# Interface replacements in a minibinder against a class IV adenylate cyclase

Target, class IV adenylate cyclase: MKEVEVKILEVDKDEVIKKLKDLGAKKVFDGEIIAIYFDFEGQKLTKGGKLLRLRKRGEKVELTFKQMISREKAKIMEEYEVKLTDFDVIKKILNELGLKEFRKVIKHRVSYTLNNIHFELDTFPDIPAFLEIEAPSIEKIREFAHKLGFSIEDTKPWSVWDVLEYYEKK

Starting minibinder, 81 residues: GKKSRKRTEEVVVTLDDDDSPEEIEKKLNKALDKAVDIFMDFLDDDDDSPFMQYFEFLERLEALGEGSPERELRFTFKSSN

Co-folded model of the target and the binder:
Amino acid sequence: MKEVEVKILEVDKDEVIKKLKDLGAKKVFDGEIIAIYFDFEGQKLTKGGKLLRLRKRGEKVELTFKQMISREKAKIMEEYEVKLTDFDVIKKILNELGLKEFRKVIKHRVSYTLNNIHFELDTFPDIPAFLEIEAPSIEKIREFAHKLGFSIEDTKPWSVWDVLEYYEKK
Amino acid sequence: GKKSRKRTEEVVVTLDDDDSPEEIEKKLNKALDKAVDIFMDFLDDDDDSPFMQYFEFLERLEALGEGSPERELRFTFKSSN
């Protein structure tokens, strides 16, 4: 079943949080997220359909390897993930093995849930805070956007890449 | 300004009957390099869609290089769901 995700730009973070609490939504995360993607020179992992990510979510550190495999008629994402204690040391180890950072994402996120609806308040450097709503249907998106003081016209079916590009002009 | 369309990037590869094996390899590698750049631009921590699209592209590119009856690969990457 496919979830629908939209973004609402330039929100008042405190006001949205207050409304989420009034709706009975539960806070499930509040912290910094740093995700670094590593590859060898020549982008050998990427060209081989592989992805290596080191991520810090608040105090949790994770190293994740992903690979898509074709098996018979199905595509299977194979994923190996391990929890670690020291983000900086792991980064050093990967660098010493010849892996280089090719993409880095830094943001602060506050996450709430209410039933099967997910709300993310993201703050990237130099970008106004924005809200993500993930729901089973566009009807649910409309419902909760409205409850938070927005309209469906305020929503954008954008990826984070689209948001970052929107603000990139100087 | 107005927002008119979801963002897409297209990669097109056409193999000619007269292409040497070396010319074919160059075309496939050029397409792969472009797809890698698109994938890296669309990569998001919380969304596997760019990676899944990229993998689908890799499978189709490989099939083209293995002598698929198709002479053309046309693949569209989307930045939004």

## The site

All structures and outcomes described here were computed rather than measured, and real binding may differ.

The starting binder met the target mainly through two helices and the loop between them. Helix 1 lay against target T46, K47, L51 and F102, and helix 2 reached target K66 to S70 and K75. In the connecting loop, binder L43 rested on target Y37, F102 and R103, while a run of aspartates faced a basic patch formed by target R53, R55, K107 and R109. Residues near both ends of the binder gathered around target W161, together with the end of helix 1.

Each candidate was made from the template, meaning the best design up to that point, and was compared with it. All replacements were in the binder.

## The binder's N-terminus, central loop and helices

The K3Y candidate was predicted to engage the target about as strongly as the template did. Binder K3, in the N-terminal loop, had only grazed target W158, and the tyrosine found no lasting partner. The position was probably too peripheral for an aromatic ring to add anything, and the starting design remained the template.

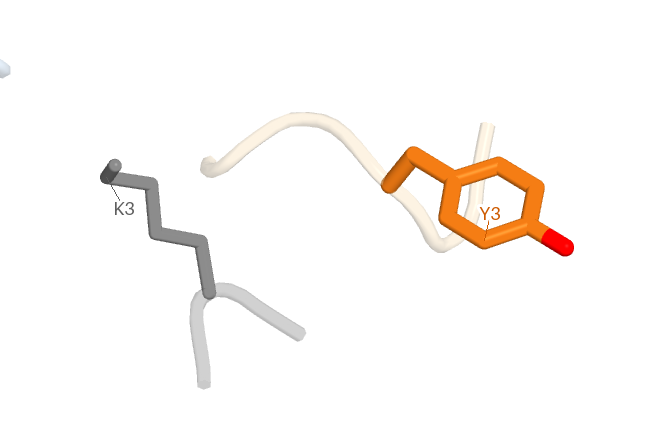
K3Y, with the old binder laid onto the new pose and no target residue near enough to draw; close-ups show the old side chain in gray, the new one in orange and target residues in blue. The close-ups each come from a single predicted structure, whose polar contacts are dashed; a bond that most other predictions lack is treated as absent in the text.

With L43D, the binder appeared in the model to bind less tightly. The loop leucine had nestled against target Y37, F102 and R103, with a backbone hydrogen bond to R103, whereas the aspartate candidate could not be placed reliably. A short, charged side chain was presumably a poor match for those aromatic rings, so leucine stayed.

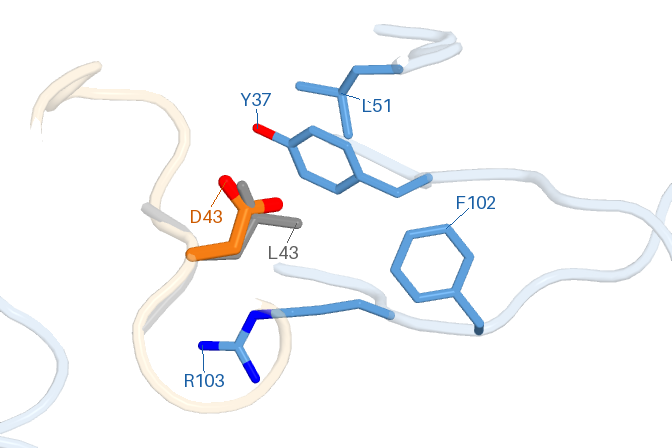
L43D laid onto the earlier design's pose, with target Y37, L51, F102 and R103.

The prediction for E56S was a probable loss in affinity. Binder E56, on helix 2, had formed a salt bridge with target K75. Serine, shorter and uncharged, made no stable contact. The missing charge pair was the likely cause, and the replacement was dropped.

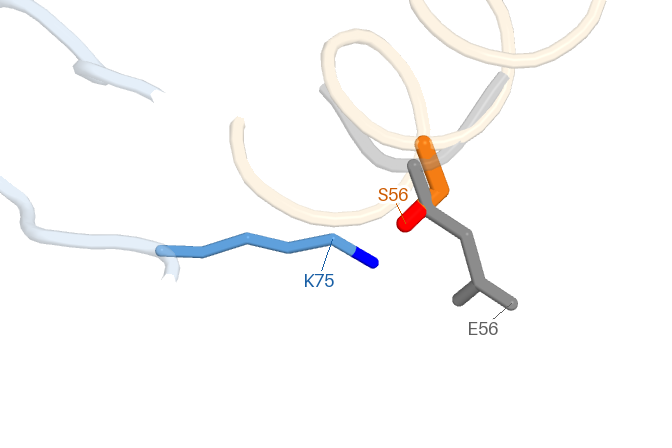
E56S beside target K75.

Against the template, F39Y with E56R likely lost on predicted binding. On helix 1, binder F39 had touched target T46 and L51, but the tyrosine kept only T46. The arginine gave up the salt bridge to target K75, which paired with binder E62 instead. Binder M52 took over target M77 from binder D48, while binder D45 and F51 lost target R53 and Q67, respectively. Either the added hydroxyl or the reversed charge could have been responsible, and neither was kept.

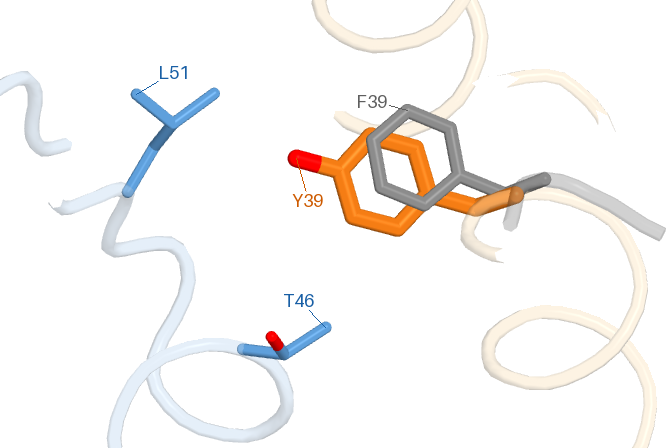
F39Y with target T46 and L51.

Y54L with F55Y was flagged for a possible large loss in predicted affinity. On helix 2, binder Y54 had leaned on target T46 and hydrogen-bonded to its backbone, while binder F55 had covered target M68, I69 and K75. The candidate had no dependable placement. Leucine removed a hydroxyl at one site and tyrosine brought one to a largely nonpolar surface at the other, but their effects could not be separated. The template stood.

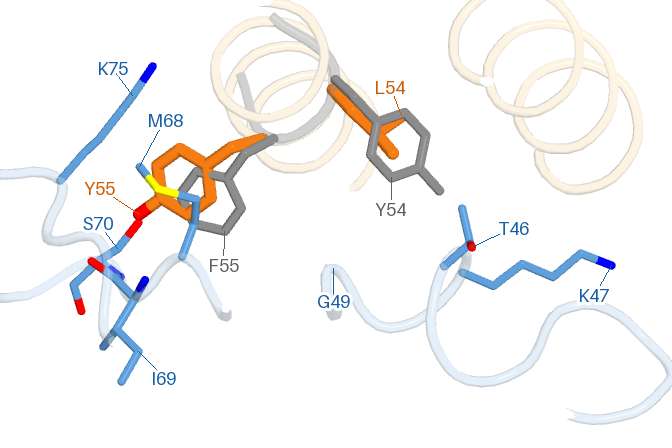
Y54L and F55Y laid onto the earlier design's pose, with target T46, K47, G49, M68, I69, S70 and K75.

The candidate carrying F39L and L43K was predicted to engage the target far less strongly than the template did. Binder F39 on helix 1 and L43 in the loop had together covered a mostly hydrophobic surface that included target Y37, L51 and F102. With one shrunk and the other charged, no convincing arrangement emerged. Lysine may also have been unwelcome so near target R53 and R103, though neither replacement was tested alone. Both were discarded.

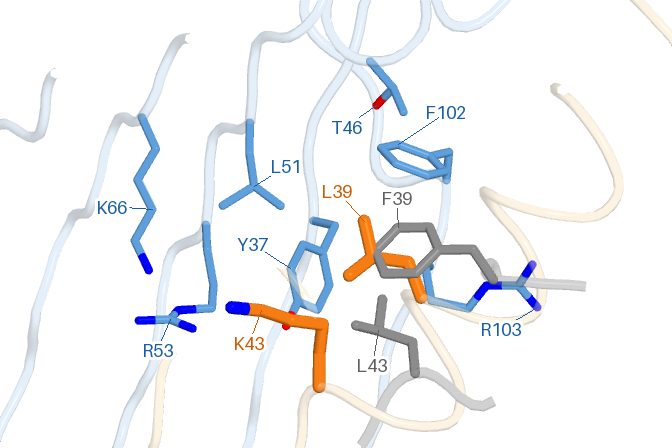
F39L and L43K among target Y37, T46, L51, R53, K66, F102 and R103.

With Y54T, the modelled binder appeared to bind about as tightly. The threonine only brushed target T46 and lacked the tyrosine's hydrogen bond to its backbone. Nearby, binder V36 shifted from target T46 to K47, binder L58 also met K47, and binder F39 reached target F102. This repacking may have made up for the missing ring, but the template kept Y54.

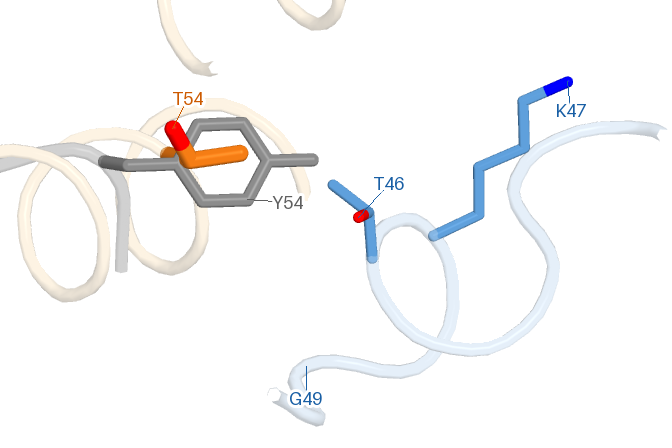
Y54T near target T46, K47 and G49.

## The surface around target W161

The computed reading on N81F was a probable loss in affinity. The binder's C-terminal asparagine had skimmed target P157, and the phenylalanine merely skimmed target E5. Binder R7 and F42 stopped packing against target W161, and binder D45 lost its salt bridge to target R53. New backbone hydrogen bonds, from binder F42 to target W161 and binder D45 to target R55, apparently did not compensate. The candidate was set aside.

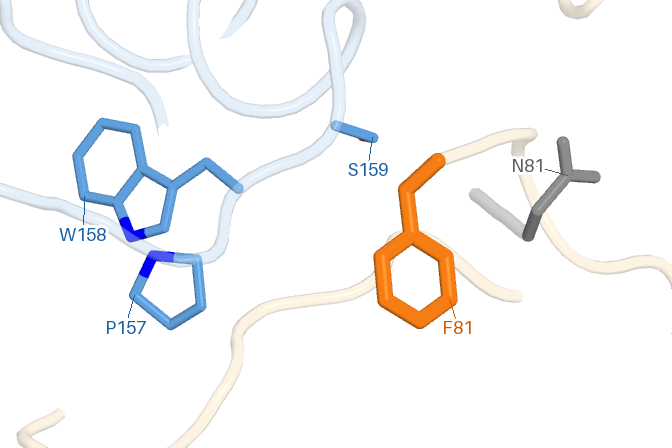
N81F, with the old binder laid onto the new pose, near target P157, W158 and S159.

Against the template, S79L likely lost on modelled binding. In the C-terminal loop, binder S79 had sat against target W161, with a backbone hydrogen bond to target S159 and a hydrogen bond to target D162. Leucine made only glancing contact with S159 and W161, and the bridge from binder D45 to target R53 disappeared. The spot seemed to suit a small polar side chain, and serine was retained.

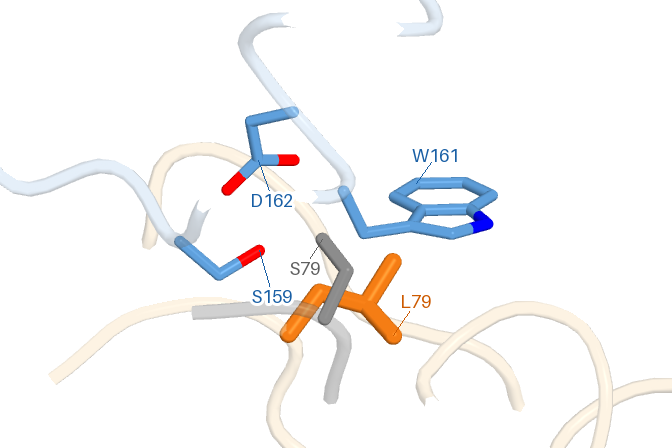
S79L with target S159, W161 and D162.

D44M was flagged for a possible loss in predicted affinity. Binder D44, in the central loop, had rested against target V160. Methionine might seem a natural partner for valine, yet the candidate's position on the target was uncertain. The aspartate may have mattered for the loop's shape or for its charge near the basic patch, and it stayed.

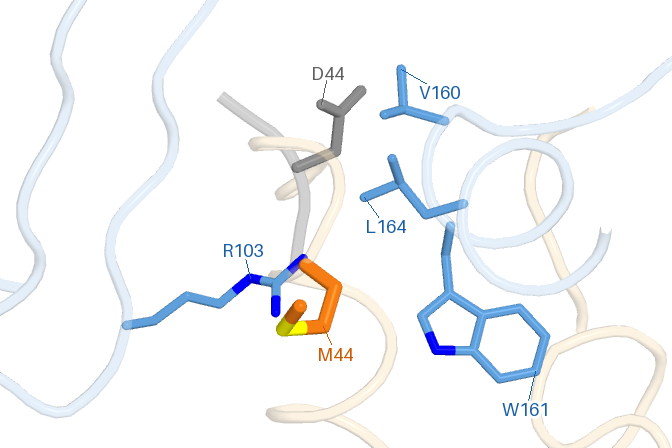
D44M laid onto the earlier design's pose, with target R103, V160, W161 and L164.

The F42M candidate was predicted to engage the target more strongly than the template did. At the end of helix 1, methionine lay against target W161 as phenylalanine had, and binder E9 now joined it there. Binder D44 and D45 gained salt bridges to target K107, although D45 lost its bridge to target R53. A flexible, unbranched side chain may have let the neighbouring residues settle closer. This candidate became the template.

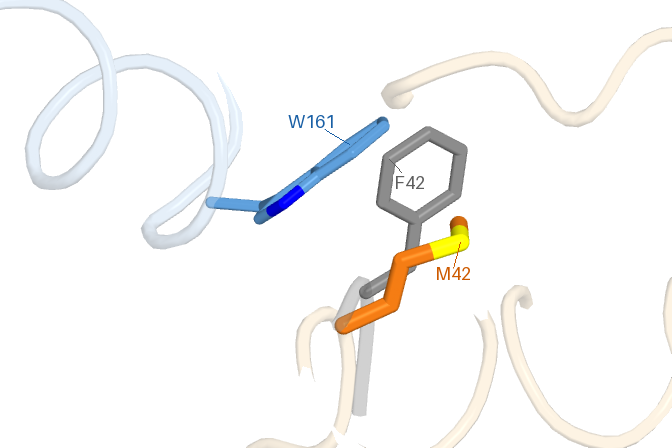
F42M against target W161.

## Helix 2 and the loop facing the basic patch

With Y54F, the binder appeared in the model to bind far less tightly. The tyrosine had packed against target T46 and hydrogen-bonded to its backbone. With the hydroxyl gone, the binder adopted a different pose that put the phenylalanine on target I93 and L97. Since threonine had been tolerated on the earlier template without that bond, the position may have needed some polarity more than the bond itself. Y54 was kept.

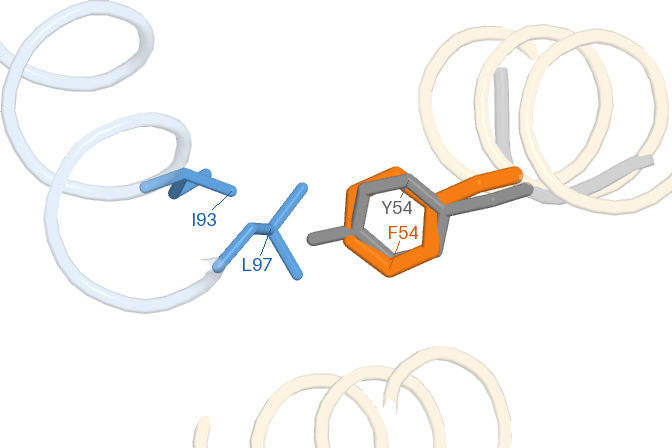
Y54F, with the old binder laid onto the new pose, beside target I93 and L97.

The prediction for L43F was a probable drop in affinity. In this template, binder L43 lay between target Y37 and L51. Phenylalanine kept Y37 but exchanged L51 for packing and a backbone hydrogen bond with target R103. Binder D44 and D45 lost their bridges to target K107, and D45 turned to target Y37 and R53. The larger ring seemed to displace the acidic loop, and it was not adopted.

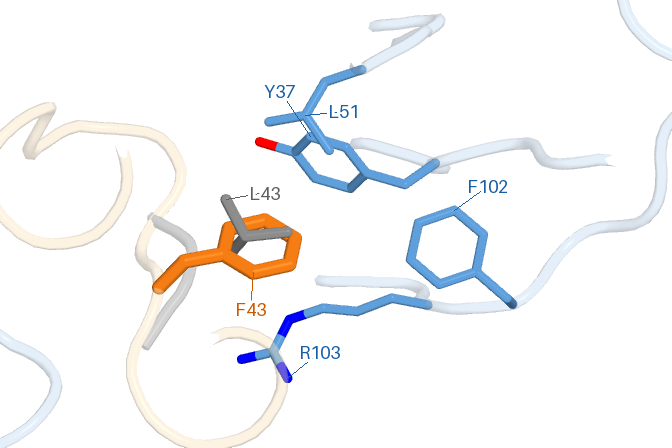
L43F with target Y37, L51, F102 and R103.

Against the template, D45E with K78E likely won on predicted binding. Binder D45 had formed salt bridges with target R55, R57 and K107. Glutamate, longer by a methylene, kept these and also bridged to target R109, packed against target I33 and K107, and made a backbone hydrogen bond to R55. Binder position 78, on strand 2, hardly met target W161 before or after. Elsewhere, binder I38 reached W161 and binder R7 gained a backbone hydrogen bond to target D162. Longer reach into the basic patch was a plausible explanation, but the charge reversal at 78 could also have contributed. Both replacements entered the template.

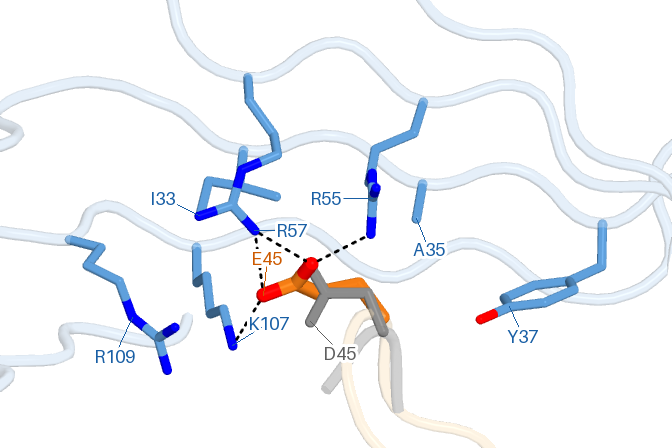
D45E among target I33, A35, Y37, R55, R57, K107 and R109.

## Helix 1 and its neighbours

N29D was flagged for a possible gain in predicted affinity. Neither asparagine nor aspartate at this helix 1 position held any steady contact with the target, so direct contacts did not explain the result. Binder D46 did gain a salt bridge to target R55, and extra negative charge may have suited a site rich in lysine and arginine. N29D was carried into the template.

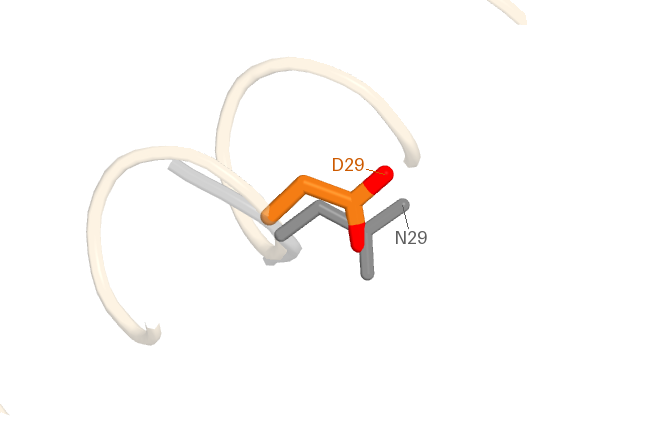
N29D, with no target residue near enough to draw.

The M42L candidate was predicted to engage the target far less strongly than the template did. Leucine still touched target W161, as methionine had, but binder I38 no longer did. Backbone hydrogen bonds from binder R7 to target D162 and from binder D41 to target R103 were also lost. The shorter, branched side chain probably fitted less well around the tryptophan, and methionine remained.

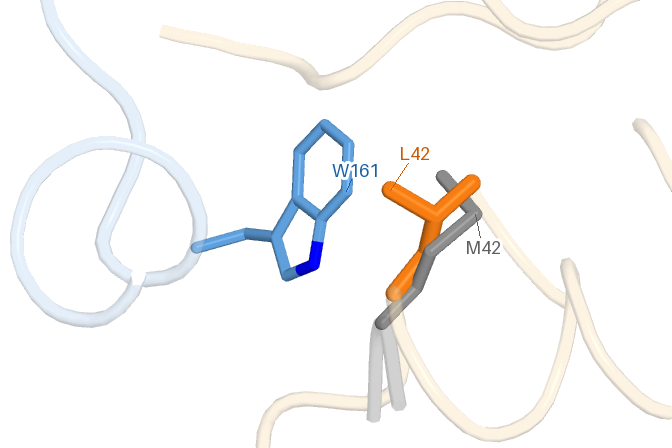
M42L against target W161.

With M42F, which restored the starting residue, the modelled binder appeared to bind far less tightly. Where methionine had packed against target W161, the ring scarcely reached it. Binder E9 and I38 lost W161 too, and binder R7 lost its backbone hydrogen bond to target D162. New salt bridges from binder D46 to target R57 and R109 were apparently not enough. Shape and flexibility seemed to matter here beyond hydrophobicity, and the template was unchanged.

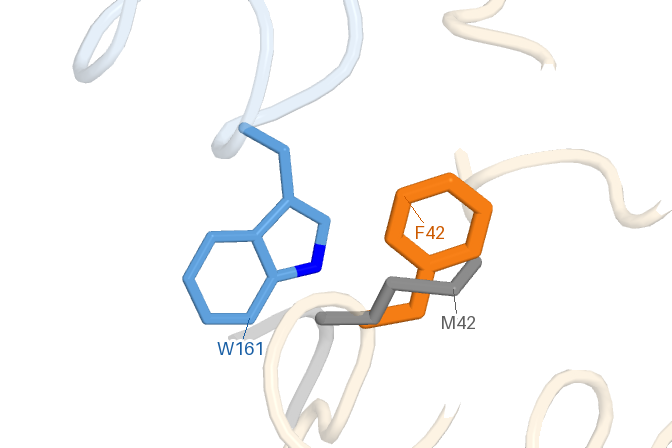
M42F beside target W161.

The computed reading on E45P with L58A was a probable large loss in affinity. Proline kept the loop's backbone hydrogen bonds to target R53 and R55 and lay against target A35 and V105, but it could form none of the glutamate's salt bridges. On helix 2, binder L58 had lightly touched target T46, K47 and G49, whereas alanine had no stable partner. Binder D46 picked up target K107 and R109, while binder I38, M40 and D41 lost contacts with target W161, T46 and R103, respectively. The missing charge was a plausible cause, although the alanine's share was unknown. Neither replacement was kept.

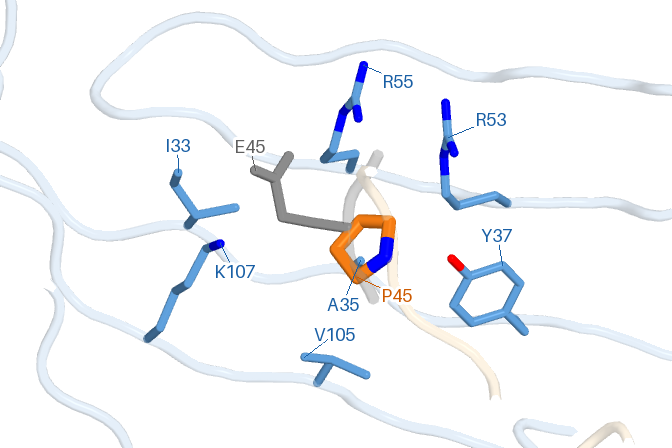
E45P among target I33, A35, Y37, R53, R55, V105 and K107.

## The interface as a whole

The best design carried N29D, F42M, D45E and K78E, and was predicted to bind far better than the starting binder, with a confidently modelled interface.

Final sequence: GKKSRKRTEEVVVTLDDDDSPEEIEKKLDKALDKAVDIFMDMLDEDDDSPFMQYFEFLERLEALGEGSPERELRFTFESSN

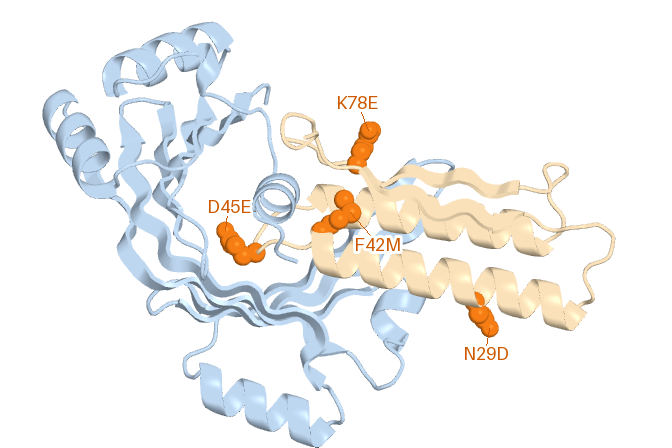
The final complex, with the target in pale blue, the binder in pale orange and the side chains that differ from the start as orange spheres.

The predictions favored an acidic binder loop at positions 44 to 46, facing target R55, R57, K107 and R109. Glutamate at 45 reached across that patch, though it was only tested together with K78E. Just before these acids, they favored hydrophobic side chains of particular shapes: methionine at binder 42 against target W161, and leucine at binder 43 against target Y37. They also favored a hydroxyl-bearing residue at binder 54 near target T46, a small polar one at binder 79 near target S159 and D162, and acids at binder 29 and 56, although neither acid held a steady contact in the final model. Binder F39, F51 and F55 supplied aromatic packing across target T46, L51 and M68, but none was varied alone.

The predictions disfavored leucine or phenylalanine at binder 42, a charge or a larger ring at 43, methionine at 44, phenylalanine at 54, serine at 56, and bulky hydrophobic residues at 79 or 81. Proline at binder 45 also fared poorly in the one pairing tried.